How do you grip a site made of open strands and loops, where small and polar side chains are mixed with prolines and a few larger hydrophobic groups? Any polar group a binder buries there needs a partner to replace the water it loses. That is the problem posed by this tail fiber assembly protein from Enterobacteriaceae, of which the sequence below may be a single domain.

Target: MTFKMSSKAQTIKIFNLRSDTNEFIGAGDAYIPQHTELPSHSTDSEPPEIPSGQIAAFEFEKAVWSLTENHRSQTVYRTDTR

Starting minibinder, 92 residues: HASAVLEREEGKNYIQYTAYIRAKGINSRVDFLFKRRNGKWSLSNLVFVNISPKLAERLNKRIMREAKKYEKKEYERFLRRMTREIAEELAQ

All structures and binding effects here are computed, so experiments could tell a different story. The starting design has no reliably predicted binding mode. Every substitution is in the binder, and each trial builds on, and is compared with, the best design so far.

## Trial 1: positions 16 and 45

Asparagine in place of Gln16 on strand 2, with proline in place of Asn45 in a loop, is predicted to strengthen binding. A defined complex now appears, in which binder Asn16 hydrogen-bonds to target Ser40 and Pro45 rests against target Pro33. The shorter amide and the rigid ring may both cost less to hold in position, though their effects are not separated. Both are kept.

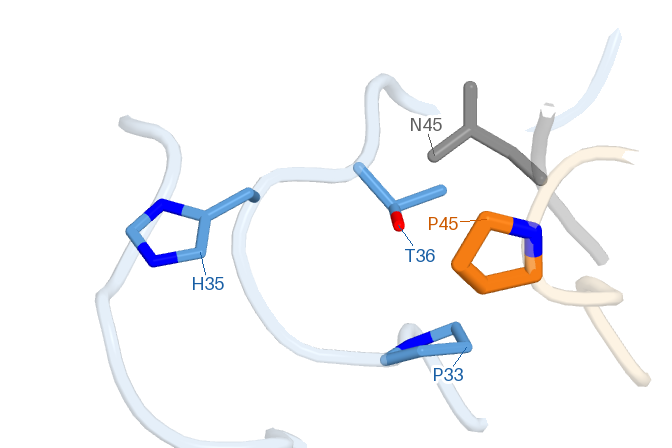
Proline in place of Asn45 near target Pro33, His35 and Thr36, with the old side chain gray, the new one orange and target residues blue. In every panel, a dashed line is a polar contact in that particular model; the description keeps to bonds found in a majority of the models.

## Trial 2: positions 49 and 56

With glycine in place of Val49 and leucine in place of Ala56, predicted affinity decreases sharply. Val49 on strand 5 covers target Ile14, Gly28 and Ala30, while Ala56 on helix 1 meets target Tyr31. The variant has no dependable placement. Glycine removes a hydrophobic side chain and probably loosens the strand, and leucine may crowd the tyrosine. Neither is kept.

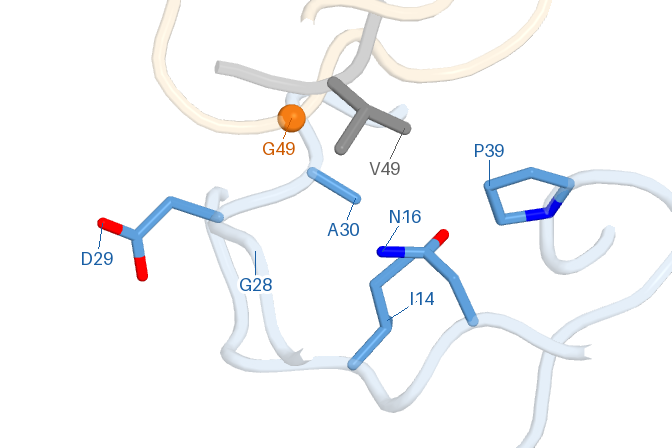
Glycine in place of Val49, overlaid on the earlier complex, with target Ile14, Gly28 and Ala30.

## Trial 3: positions 27 and 56

Tyrosine in place of Asn27 and glutamate in place of Ala56 are predicted to be very harmful together. Asn27 on strand 3 has no lasting target contact, whereas Ala56 lies against target Tyr31. A carboxylate beside that ring could be costly to desolvate, which may explain why no convincing complex forms, but the added tyrosine could also contribute. Both are dropped.

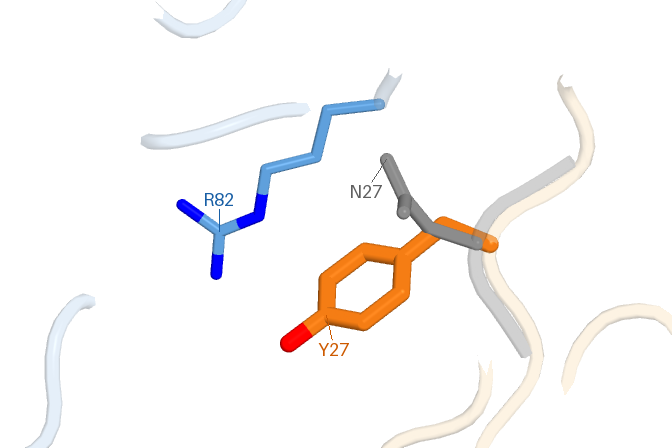
Tyrosine in place of Asn27, overlaid on the earlier complex, with target Arg82.

## Trial 4: positions 20 and 56

Arginine in place of Tyr20, plus valine in place of Ala56, is predicted to strengthen binding greatly. Tyr20 on strand 2 makes no consistent contact, while arginine just reaches target Leu17 and Ile25. Valine keeps the contact with target Tyr31 and offers it more nonpolar surface.

Elsewhere, binder Arg29 and Asn50 gain packing against target Pro39 and Gly28, respectively, and binder Asp31 loses its packing with target Pro39 and hydrogen bonds to Ser40. The gain may reflect this wider adjustment. Both substitutions carry forward.

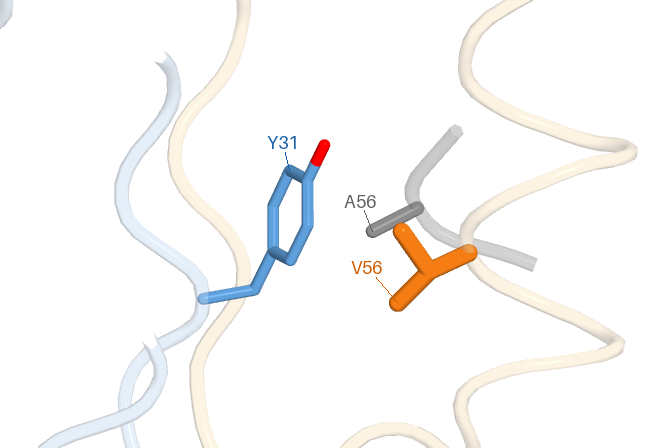
Valine in place of Ala56 beside target Tyr31.

## Trial 5: positions 29 and 50

Put histidine in place of Arg29 and arginine in place of Asn50, and predicted affinity decreases steeply. Arg29 on strand 3 touches target Pro39 and hydrogen-bonds to target Asn16 and the Ser40 backbone. Loop residue Asn50 sits on target Gly28 and bonds to the Asp29 backbone. Histidine may be too short for the first job and arginine too long for the second. The variant cannot be placed reliably and is set aside.

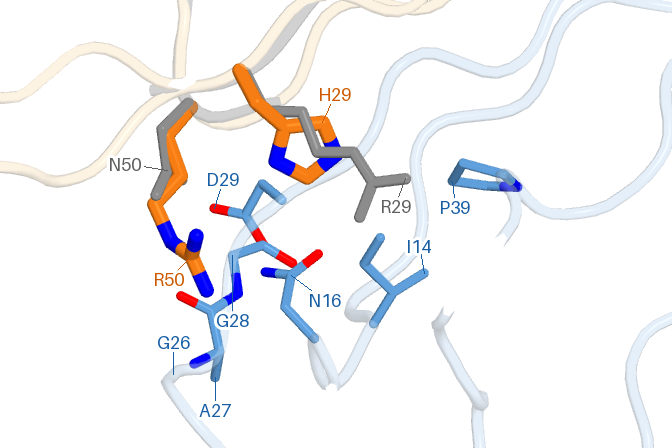
Histidine in place of Arg29 and arginine in place of Asn50, overlaid on the earlier complex, with target Asn16, Gly28, Asp29 and Pro39.

## Trial 6: positions 2, 9 and 56

Arginine in place of Ala2, phenylalanine in place of Glu9 and isoleucine in place of Val56 are predicted to be helpful as a set. On strand 1, position 9 trades a hydrogen bond to target His41 for packing against His41 and Ser19, plausibly a reasonable exchange for a flat ring. Isoleucine still meets target Tyr31, and loop position 2 has no steady contact either way. All three are adopted, with the credit undivided.

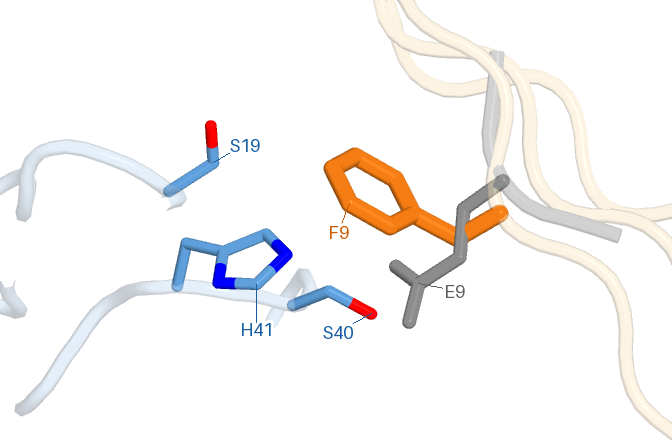
Phenylalanine in place of Glu9 near target Ser19, Ser40 and His41.

## Trial 7: positions 7, 31 and 50

Combining leucine in place of Glu7, asparagine in place of Asp31 and tyrosine in place of Asn50 is predicted to weaken binding severely. Leucine cannot reproduce the hydrogen bond from Glu7 on strand 1 to target Ser19, and tyrosine may be too bulky where Asn50 approaches target Gly28 and Asp29. Asp31 on strand 3 only grazes target Pro39 and Ser40. No clear binding mode survives, and the set is dropped.

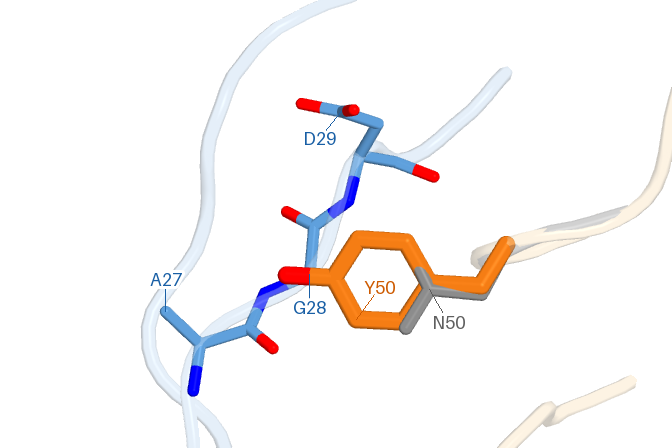
Tyrosine in place of Asn50, overlaid on the earlier complex, with target Ala27, Gly28 and Asp29.

## Trial 8: positions 9, 18 and 56

With glutamate in place of Phe9, isoleucine in place of Thr18 and valine in place of Ile56, predicted affinity increases. Glu9 both hydrogen-bonds to and lies against target His41, and Val56 stays on target Tyr31. Ile18 on strand 2 brushes target Ser40 and His41, where threonine has no regular contact. Binder Asn16 and Arg20 gain hydrogen bonds to target Ser40 and Ser19, respectively, while Arg29 leaves target Pro39.

Two substitutions are reversions, so the advance over trial 4 rests on Arg2 and Ile18. Isoleucine, being at the interface, seems the likelier contributor. This becomes the best design so far.

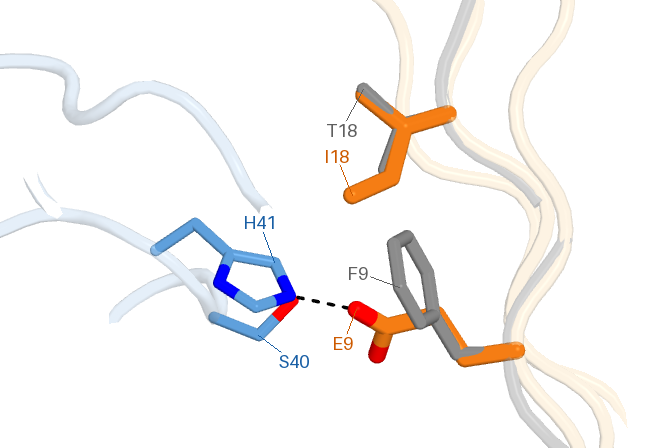
Glutamate in place of Phe9 and isoleucine in place of Thr18 near target Ser40 and His41, with the old binder overlaid on the new complex.

## Trial 9: positions 29 and 49

Glutamine in place of Arg29 with lysine in place of Val49 is predicted to be very harmful. Glutamine probably cannot span target Asn16 and the backbone of Ser40 and His41 as arginine does. Lysine brings a charge to the spot where valine covers target Gly28 and Ala30. The complex becomes uncertain, and neither substitution stays.

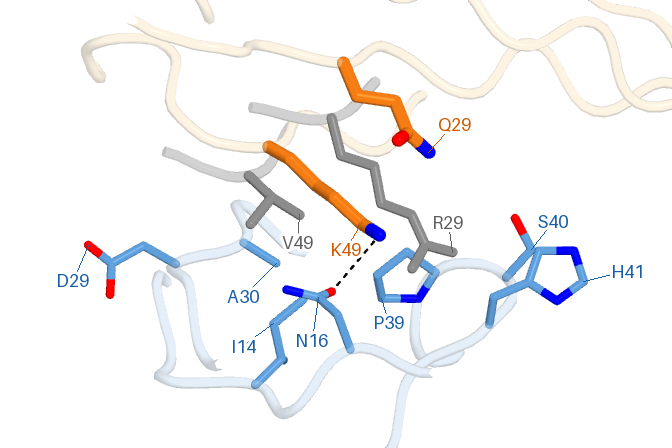
Lysine in place of Val49 and glutamine in place of Arg29, with target Asn16, Ala30, Ser40 and His41.

## Trial 10: positions 2, 20 and 75

Alanine in place of Arg2, tyrosine in place of Arg20 and phenylalanine in place of Tyr75 are together predicted to weaken binding. Arg20 hydrogen-bonds to target Ser19 and the Leu17 backbone, and tyrosine keeps neither link. Position 2 and position 75, on helix 2, hold no steady target contact before or after, so losing Arg20 is the simplest explanation. The trial 8 design stands.

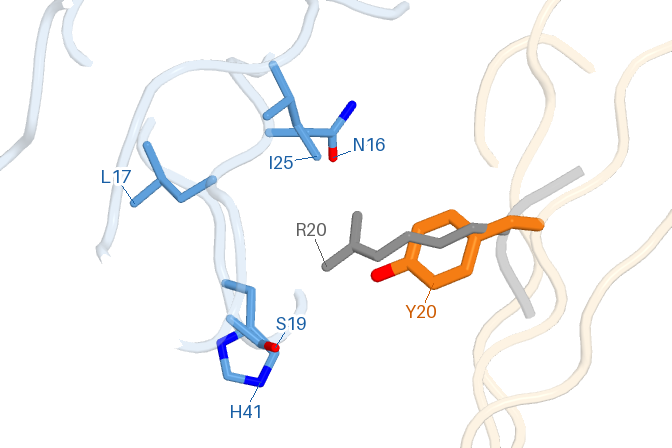
Tyrosine in place of Arg20 near target Leu17, Ser19 and Ile25.

## Trial 11: positions 9, 27 and 47

For tyrosine in place of Glu9, histidine in place of Asn27 and glycine in place of Val47, predicted affinity decreases greatly. Glycine removes the strand 5 side chain that covers target Pro39, and the Glu9 carboxylate that bonds to target His41 also goes. Asn27 only skims target Ile25. Since an aromatic residue at position 9 is tolerated in trial 6, glycine is the stronger suspect. The variant lacks a credible docking arrangement and is discarded.

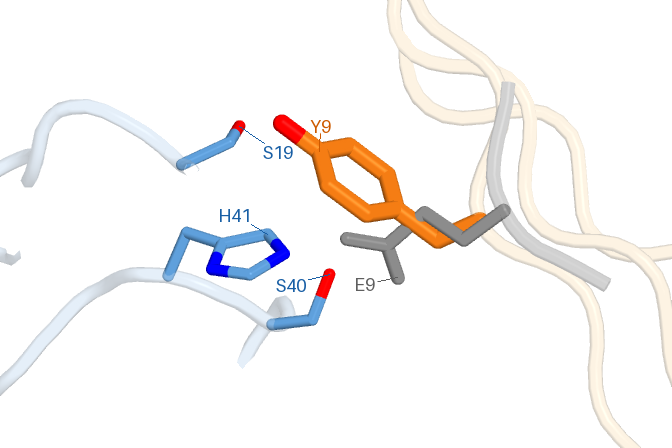
Tyrosine in place of Glu9, overlaid on the earlier complex, with target Ser19, Ser40 and His41.

## Trial 12: positions 9 and 20

Leucine in place of Glu9, paired with histidine in place of Arg20, is predicted to weaken binding markedly. Leucine makes only glancing contact with target Ser40 and His41, without glutamate's hydrogen bond. Histidine loses arginine's bonds to target Leu17 and Ser19, presumably for lack of reach. Giving up two polar attachments at once could explain the size of the drop. Neither is retained.

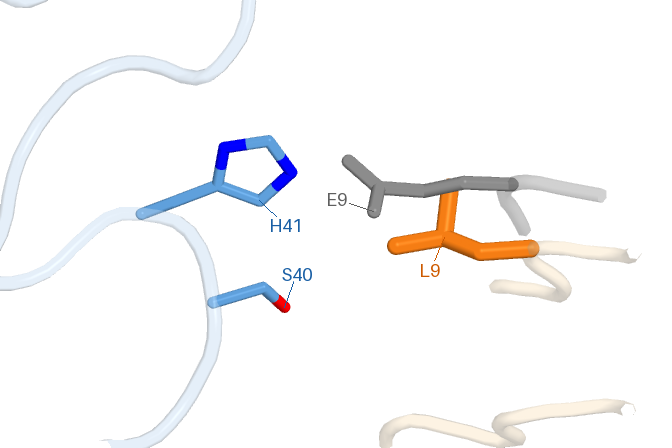
Leucine in place of Glu9 beside target Ser40 and His41.

## Trial 13: positions 3, 31 and 49

Aspartate in place of Ser3, leucine in place of Asp31 and glutamine in place of Val49 are predicted to be strongly harmful. Ser3 on strand 1 has no persistent contact, and Asp31 is marginal at target Pro39 and Ser40. That points tentatively to position 49, where a long polar amide may suit target Gly28 and Ala30 less than compact valine. No trustworthy complex emerges, and all three are dropped.

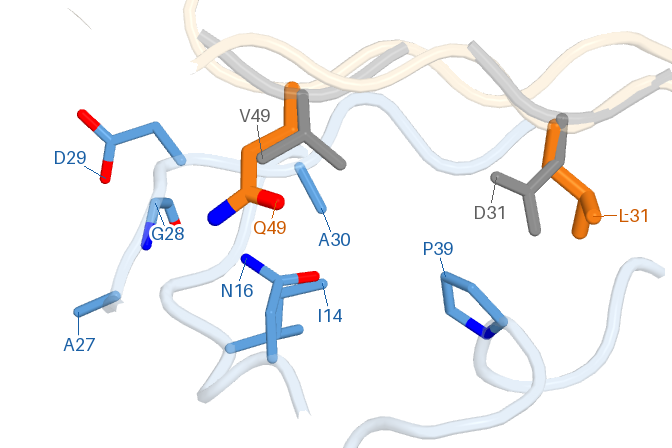
Glutamine in place of Val49 and leucine in place of Asp31, overlaid on the earlier complex, with target Ile14, Gly28, Ala30 and Pro39.

## Trial 14: positions 7 and 45

With threonine in place of Glu7 and isoleucine in place of Pro45, predicted affinity decreases by a wide margin. The shorter threonine loses the hydrogen bond to target Ser19, and isoleucine meets target Thr36 instead of Pro33. Binder Arg20 also loses target Ser19, and binder Phe48 stops packing against target Tyr31, although Val49 picks up target Ile14. The disturbance seems to spread across the interface, and the pair is rejected.

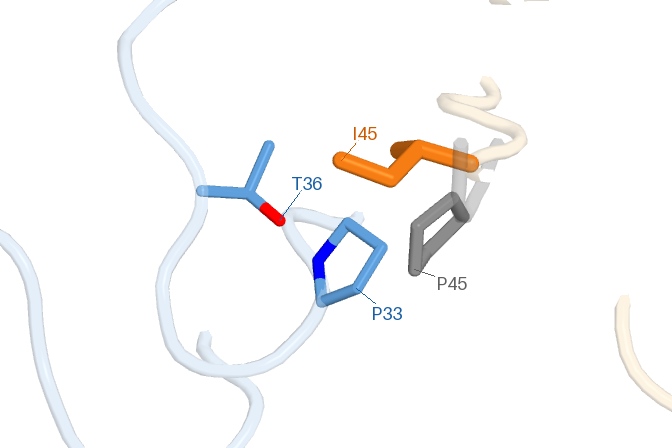
Isoleucine in place of Pro45 near target Pro33 and Thr36.

## Trial 15: positions 18, 46 and 56

Serine in place of Ile18, phenylalanine in place of Leu46 and leucine in place of Val56 are predicted to weaken binding drastically. Ile18 lightly touches target Ser40 and His41, as loop residue Leu46 does target Tyr31 and Pro33, while Val56 sits against Tyr31. This is the second Leu56 variant without a defined complex, so its shape may fit poorly, but other substitutions accompany it both times. None carries forward.

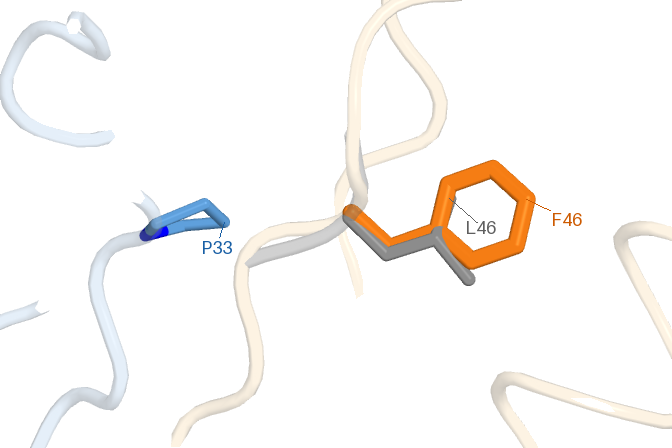
Phenylalanine in place of Leu46 near target Pro33.

## Trial 16: positions 45 and 47

Aspartate in place of Pro45 with leucine in place of Val47 is predicted to be harmless, leaving binding about the same. Aspartate still lies against target Pro33. Leucine keeps target Pro39 and adds Ile32, Pro33 and Thr36, and binder Val49 gains target Ile14. The contacts do not explain why this extra packing brings no gain, though the two substitutions may offset each other. Pro45 and Val47 stay.

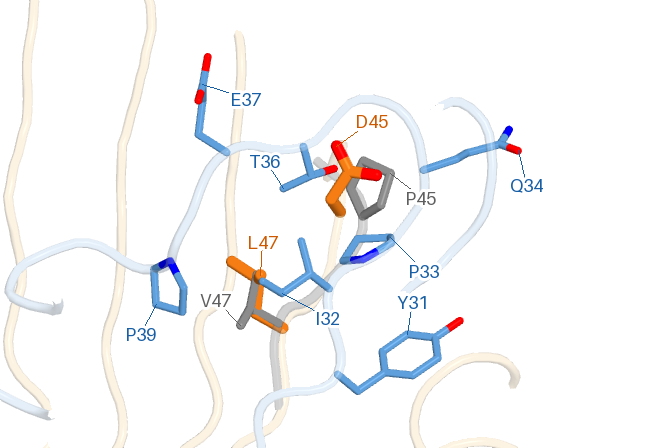
Leucine in place of Val47 and aspartate in place of Pro45, with target Ile32, Pro33, Thr36 and Pro39.

## Trial 17: positions 9, 31 and 60

Histidine in place of Glu9, with glycine in place of both Asp31 and Asn60, is predicted to be highly harmful. Glu9 bonds to target His41, whereas Asp31 just reaches target Pro39 and Ser40, and Asn60 grazes target Tyr31. Beyond any lost contacts, glycines in strand 3 and helix 1 may destabilize the binder itself. Its position on the target is unresolved, and the set is dropped.

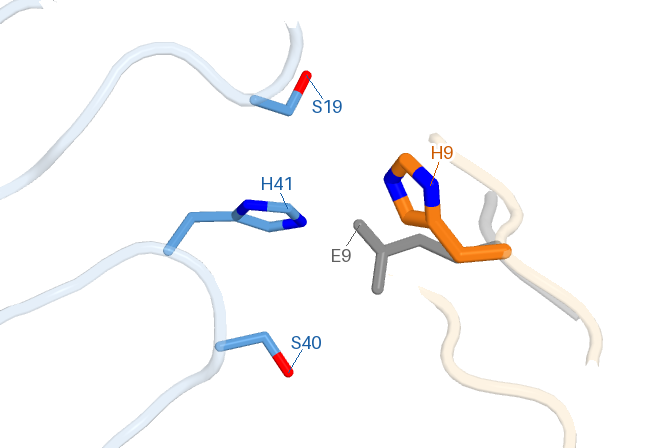
Histidine in place of Glu9 near target Ser19, Ser40 and His41.

## Trial 18: positions 3, 20 and 50

With leucine in place of Ser3, lysine in place of Arg20 and methionine in place of Asn50, predicted affinity decreases sharply. Ser3 has no stable contact to lose. Lysine may not bridge target Leu17 and Ser19 as a branched guanidinium can, and methionine has no side-chain amide to offer the target Asp29 backbone. The variant finds no reliable binding mode and is not kept.

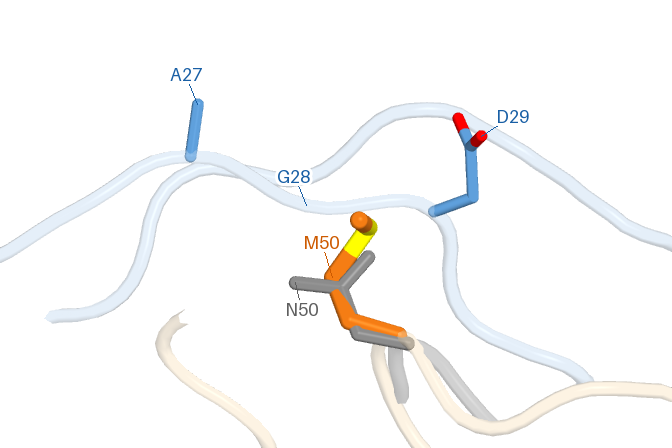
Methionine in place of Asn50 near target Ala27, Gly28 and Asp29.

## What this target wants

The best design overall comes from trial 8 and is predicted to bind far more strongly than the start, through a well-defined interface. It differs from the start by Arg2, Asn16, Ile18, Arg20, Pro45 and Val56.

Final sequence: HRSAVLEREEGKNYINYIARIRAKGINSRVDFLFKRRNGKWSLSPLVFVNISPKLVERLNKRIMREAKKYEKKEYERFLRRMTREIAEELAQ

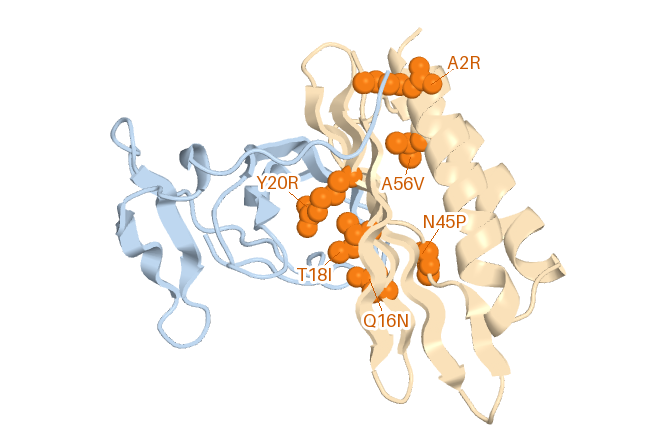
The final complex, with the target pale blue, the binder pale orange and side chains that differ from the start as orange spheres.

The predictions favor backbone pairing of binder Phe48 and Asn50 with target Tyr31 and Asp29, supported by compact nonpolar side chains. Val49 covers target Gly28 and Ala30, valine or isoleucine at 56 meets target Tyr31, and Pro45 and Val47 rest on target Pro33 and Pro39. Aspartate and leucine are tolerated together at those last two binder positions.

The target's polar patch favors hydrogen-bonding groups of suitable reach. Binder Glu7 and Arg20 share target Ser19, Glu9 takes target His41, binder Asn16 takes target Ser40, and Arg29 links target Asn16 to the backbone of Ser40 and His41.

The predictions disfavor glycine in the binder's strands, long polar residues at 49, bulky replacements for Asn50, replacing arginine at 20 or 29, and leucine or glutamate at 56. Because every trial combines substitutions, these preferences are inferences, firmest where several variants agree, as at positions 20, 49 and 50.